Designing a minibinder for NFATC2-interacting protein

How can a small protein grip a surface where acidic loops lie beside strands of mixed polar and nonpolar character? Charged groups there are already well solvated, so a binder must repay the cost of displacing their water. The target is NFATC2-interacting protein from Percomorphaceae, possibly a single domain of it, and the binder has 63 residues and two helices. All structures and binding effects here come from computation, not experiment.

Target sequence: MAAEDSSATKSSSSLTVRLQSKDRDSSQEFSLHRDAPLGSIFSQYMSKMSAPAKSKVRFHFDGCKVTDRQTPAQLDMEDGDIIEVWT

Starting binder: QSRRKKRLRRRLLRRIKRLRKEKKKVIKAIAASSSAAGKRKLEKEKERIRRIRRRLSMIAFRL

Modelled complex:
Amino acid sequence: MAAEDSSATKSSSSLTVRLQSKDRDSSQEFSLHRDAPLGSIFSQYMSKMSAPAKSKVRFHFDGCKVTDRQTPAQLDMEDGDIIEVWT
Amino acid sequence: QSRRKKRLRRRLLRRIKRLRKEKKKVIKAIAASSSAAGKRKLEKEKERIRRIRRRLSMIAFRL
């Protein structure tokens, strides 16, 4: 019986990130591995948006612009952290 | 949506940056600690800093 969830943080190195839109006062939560690029959830968030809307959307964490290649681990994100969606 | 809101948001973001720096110092102290009791105390401080930062981030976004 191998390693348990005693590594102190999360159950499986996955975390929940909330994408919060200020303009619409709405949010959507995503789960991803700490080492996964944020682009994966940005793409999911944008999947129902029109092409013009996609070209305007921006993502910020703690006041800094976030790129799709950055990962939660690189940004030192924690479970339940919020990414601001700007349109 | 005024200069007041922008000023408040900027102030919160500066405080968040200070908390992130403090968290890094606590993490280094945990790594340097040789006592289990000391590590446990520092882990609690790290968790406290995390909770405060998260709350401030949520407030700053709503401004």

Each variant changes the binder and is compared with the parent sequence, the best design up to that point.

1. What does F61W do in helix 2, where the binder's Phe61 rests against target Gln20, Ser21, Lys22 and Glu84? Prediction: binding is about the same, and the parent sequence stays. Tryptophan keeps those contacts and adds a backbone hydrogen bond to Lys22. Either ring apparently covers this patch adequately.

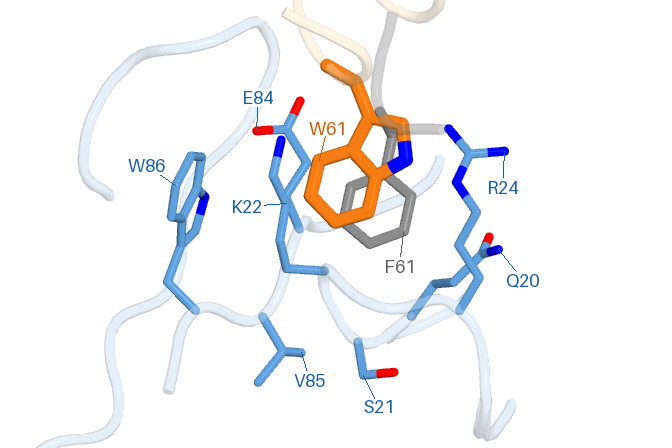
F61W near target Gln20, Lys22, Glu84 and Trp86, with the old side chain gray, the new one orange and target residues blue. Throughout, dashed lines are the polar contacts of just the one model drawn; the text counts only contacts that most of the models share.

2. The binder's Arg53, in helix 2, forms salt bridges with target Asp62 and Asp81. How does R53Y fare? Prediction: the effect is negative, and the change is dropped. The variant has no reliable placement on the target, probably because neutral tyrosine cannot balance the neighboring carboxylates.

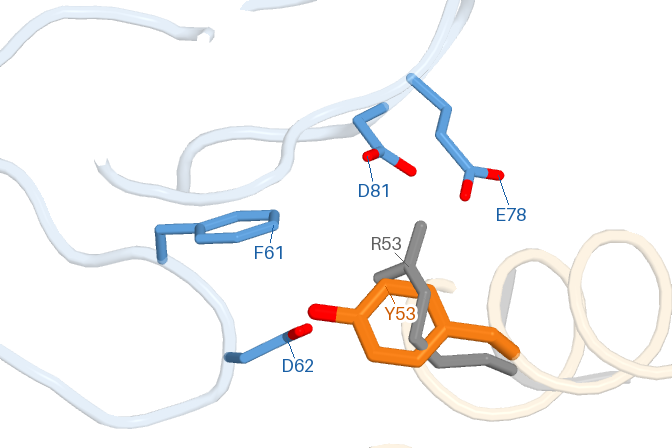
R53Y, overlaid on the parent's pose, near target Asp62 and Asp81.

3. What about R53W, which puts an indole in place of the same salt-bridging arginine? Prediction: binding is weaker, so Arg53 stays. The docking is uncertain. Tryptophan can donate a hydrogen bond, but that seems a poor substitute for positive charge.

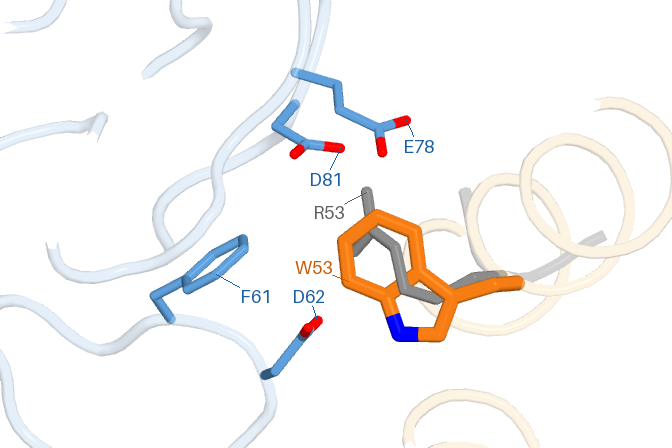
R53W, overlaid on the parent's pose, near target Asp62 and Asp81.

4. In helix 1, the binder's Arg9 only grazes target Trp86. What follows from R9K? Prediction: there is no appreciable effect, and the parent sequence stands. Lysine brushes Trp86 just as lightly, while binder Arg20 gains packing against target Asp62. Either basic side chain seems to serve.

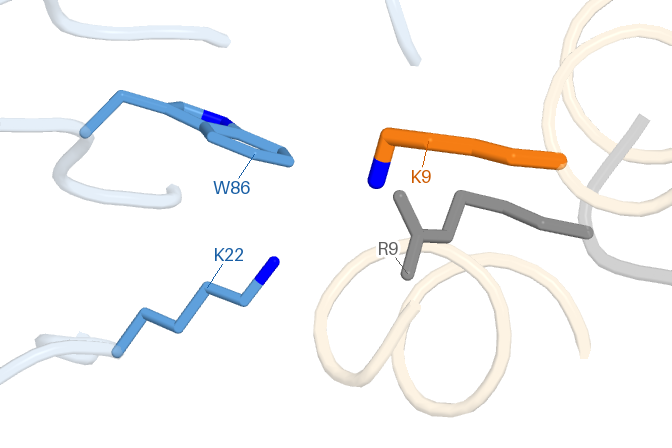
R9K near target Lys22 and Trp86.

5. How does R50K affect helix 2, where the binder's Arg50 lies against target Glu78 and forms a salt bridge with it? Prediction: binding is essentially unchanged, and Arg50 is retained. Lysine keeps the packing but loses the bridge, suggesting that this particular ion pair is dispensable, at least while the charge remains.

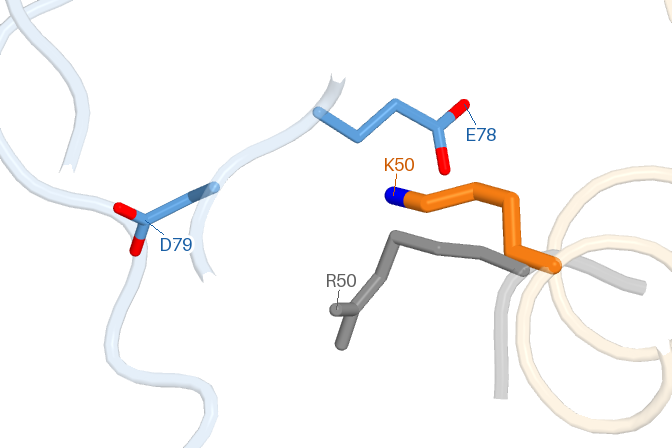
R50K near target Glu78 and Asp79.

6. The binder ends in a loop residue, Leu63, that makes glancing contact with target Lys22. What does L63F do? Prediction: the effect is neutral, and the change is not kept. Phenylalanine is equally peripheral, so its ring probably buries little extra surface.

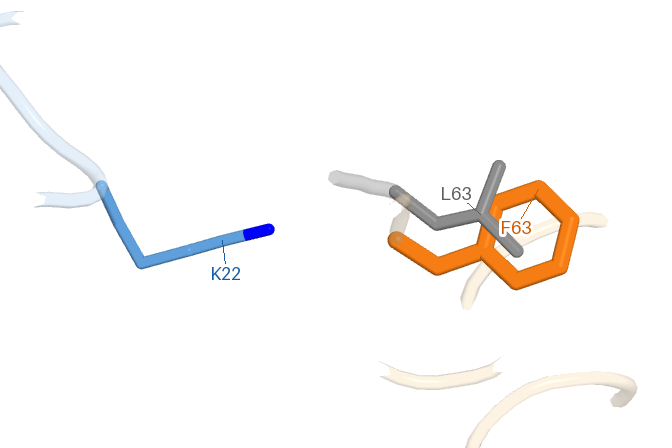
L63F near target Lys22.

7. What happens with L13N, given that the binder's Leu13 in helix 1 sits against target Gly63? Prediction: binding is comparable, leaving the parent sequence in place. Asparagine hardly reaches Gly63, which implies that the leucine's packing contributes little.

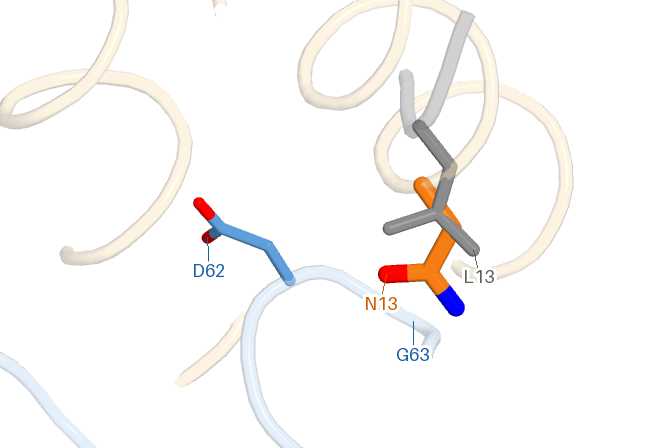
L13N near target Asp62 and Gly63.

8. One turn along, the binder's Ile16 presses against target Asp62. How does I16H compare? Prediction: binding weakens, and the variant is set aside. No dependable arrangement of the complex emerges. A polar ring may be unable to reproduce isoleucine's nonpolar fit, even beside an acidic residue.

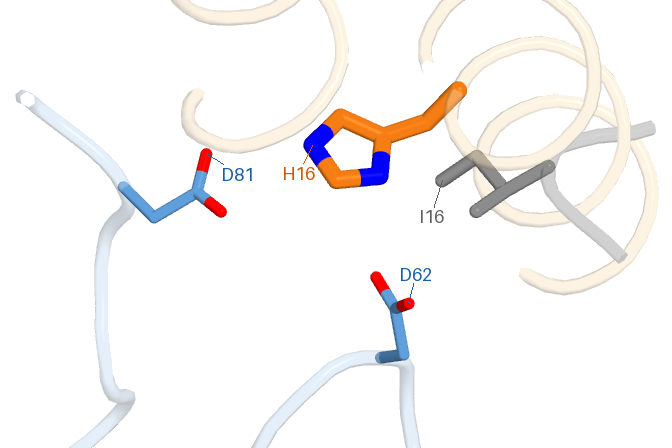
I16H near target Asp62 and Asp81.

9. The binder's Ser57, in helix 2, hydrogen bonds to target Asp62. What is the effect of S57Y? Prediction: it is negative, so serine remains. The binder's position becomes uncertain. Tyrosine also has a hydroxyl, but carries it much farther out, on a ring that probably crowds the interface.

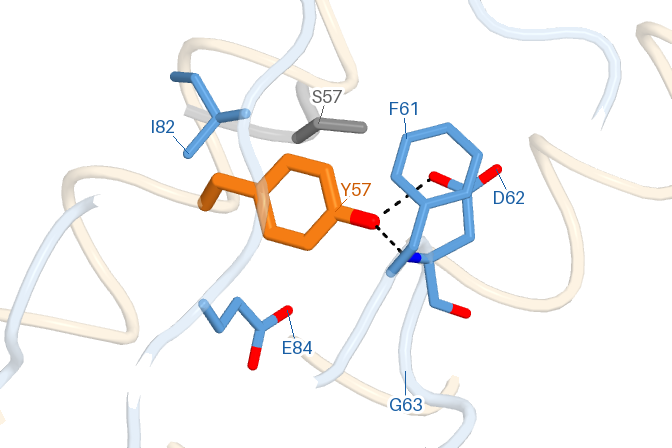
S57Y near target Asp62, Gly63, Ile82 and Glu84.

10. What does R20S do in helix 1, where the binder's Arg20 forms a salt bridge with target Asp62? Prediction: the variant binds more weakly and is discarded. It cannot be placed with confidence, plausibly because serine has neither the reach nor the charge to pair with Asp62.

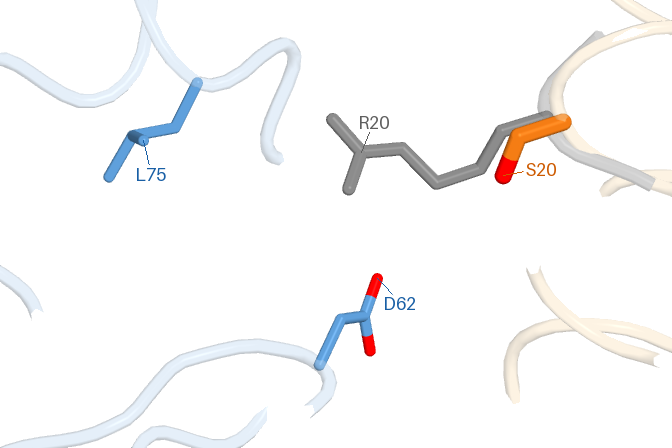
R20S, overlaid on the parent's pose, near target Asp62 and Leu75.

11. The binder's Lys24, also in helix 1, has no lasting contact with the target. How does K24A fare? Prediction: binding stays about level, and the parent sequence is unchanged. Alanine makes no steady contact either. Not every positive charge on the binder appears to matter.

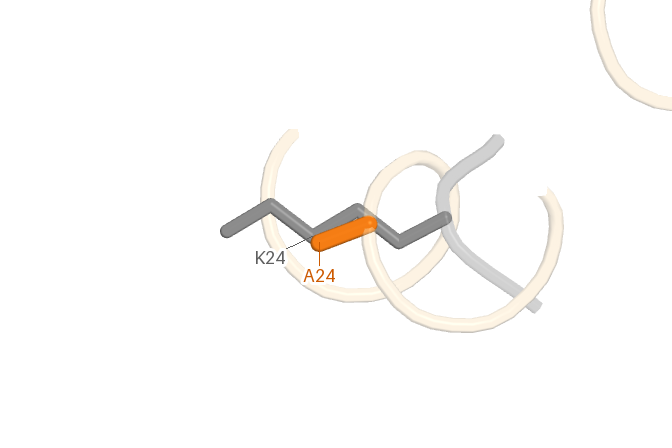
K24A, with no target residue close enough to draw.

12. What comes of R53M, which replaces the binder's partner for target Asp62 and Asp81 with a flexible, unbranched side chain? Prediction: the effect is negative, and Arg53 is kept. Again the docking is unresolved. Slender methionine shares the result of tyrosine and tryptophan, pointing to lost charge more than added bulk.

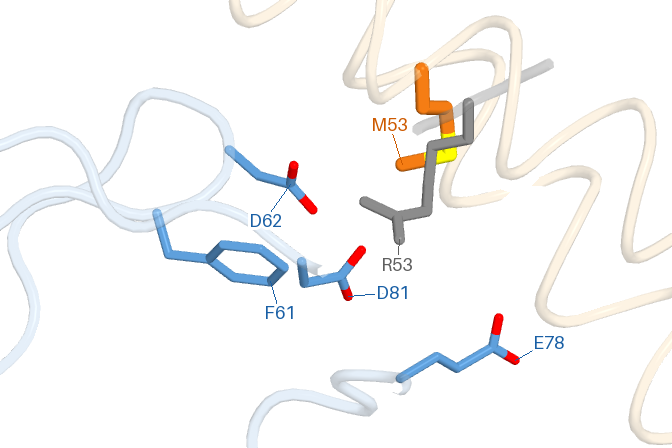
R53M near target Asp62 and Asp81.

13. How does I16T alter the binder's packing against target Asp62, given that threonine is beta-branched like isoleucine? Prediction: binding is weaker, and the change is rejected. The complex has no well-defined geometry. Threonine and histidine differ in shape but are both more polar than isoleucine, so nonpolar bulk seems to count here.

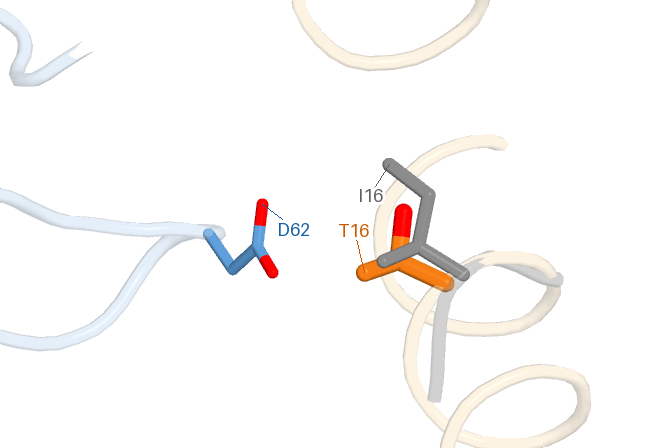
I16T, overlaid on the parent's pose, near target Asp62.

14. What happens when R9Q puts a neutral amide where the binder's Arg9 skims target Trp86? Prediction: the effect is negative, and the parent sequence holds. The variant lacks a trustworthy placement, which so faint a contact does not explain. Since lysine is tolerated, positive charge here may help at longer range.

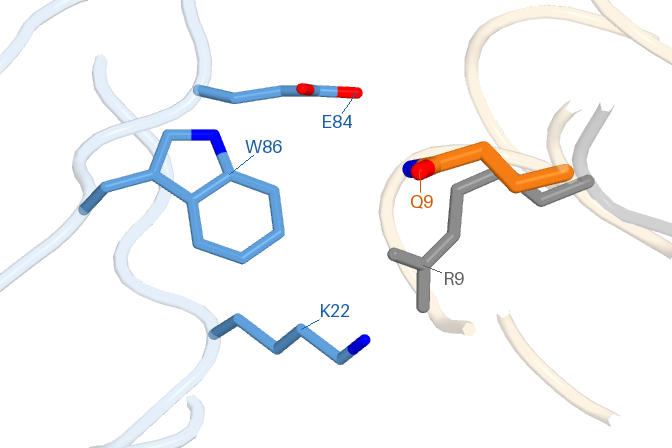
R9Q, overlaid on the parent's pose, near target Lys22, Glu84 and Trp86.

15. Near the end of helix 2, the binder's Arg62 makes only light contact with target Lys22. What does R62F do? Prediction: binding is much stronger, and this variant becomes the parent sequence. The new ring lies against target Gln20, Lys22 and Arg24. Binder Phe61 also gains packing on target Trp86, and binder Lys23 hydrogen bonds to the backbone of target Asp76. The likely explanation is that phenylalanine covers the hydrocarbon portions of long side chains while removing a positive charge from a basic patch.

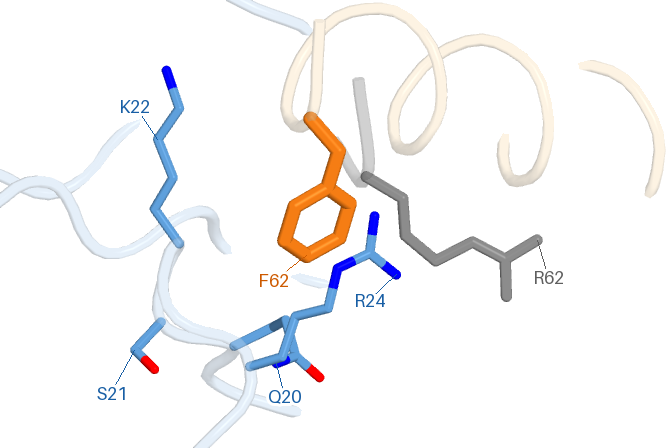
R62F near target Gln20, Ser21, Lys22 and Arg24.

16. The binder's Lys46, in helix 2, scarcely meets target Glu78. How does K46R compare with the new parent sequence? Prediction: the effect is positive, and K46R is carried forward alongside R62F. Arginine forms a salt bridge with Glu78. The charge is unchanged, so the gain probably comes from the longer reach and broader hydrogen-bonding surface of its guanidinium group.

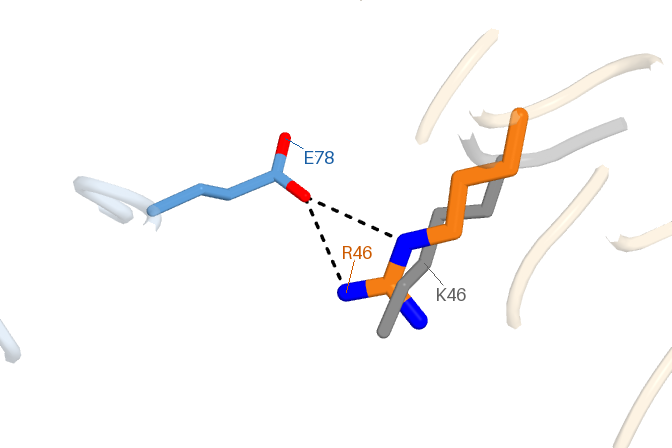
K46R near target Glu78.

17. In helix 2, the binder's Arg54 hydrogen bonds to the backbone of target Asp79, lies against Gly80 and Asp81, and forms a salt bridge with Asp81. What does R54Q do? Prediction: binding is weaker, so Arg54 stays. Glutamine instead bonds to the Gly80 backbone and rests on target Ile82. Binder Arg50 picks up the Asp79 backbone, and binder Leu13 gains packing on target Gly63. These contacts apparently cannot repay the lost ion pair.

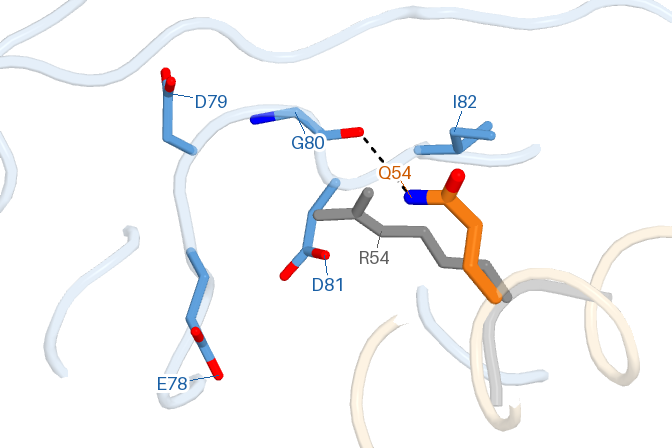
R54Q near target Asp79, Gly80, Asp81 and Ile82.

The best design overall is K46R+R62F. Its predicted binding is much stronger than that of the starting binder, and its interface is modelled with confidence.

Final binder: QSRRKKRLRRRLLRRIKRLRKEKKKVIKAIAASSSAAGKRKLEKERERIRRIRRRLSMIAFFL

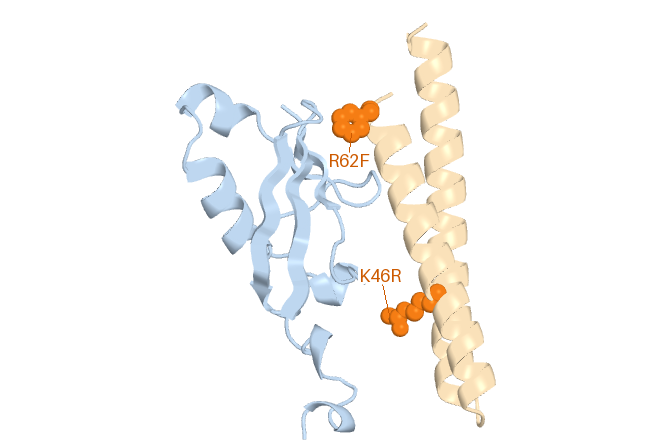
The final complex, with the target pale blue, the binder pale orange and the changed side chains as orange spheres.

What does this target want from a binder? Along its acidic loops, the predictions favor long, positively charged side chains. Binder Arg20 pairs with target Asp62, Arg53 with Asp62, Glu78 and Asp81, and Arg54 with Asp81. Target Glu78 also draws binder Lys23, Arg46 and Arg50, with arginine preferred at position 46 and lysine tolerated at 50. Close to target Asp62, the favored binder residues are nonpolar Ile16 and small, hydrogen-bonding Ser57.

Across the strands and the basic loop, the predictions favor nonpolar and aromatic cover. Binder Met58 rests on target Ile82 and Glu84. Binder Phe61, where tryptophan also serves, spans target Gln20 to Lys22 and Glu84 to Trp86, while binder Phe62 covers target Gln20, Lys22 and Arg24.

Binder positions 13, 24 and 63 tolerate the changes tried. The predictions argue against neutral residues at binder positions 9, 20, 53 and 54, polar ones at 16, a bulky ring at 57, and arginine at 62, beside the target's own positive charges.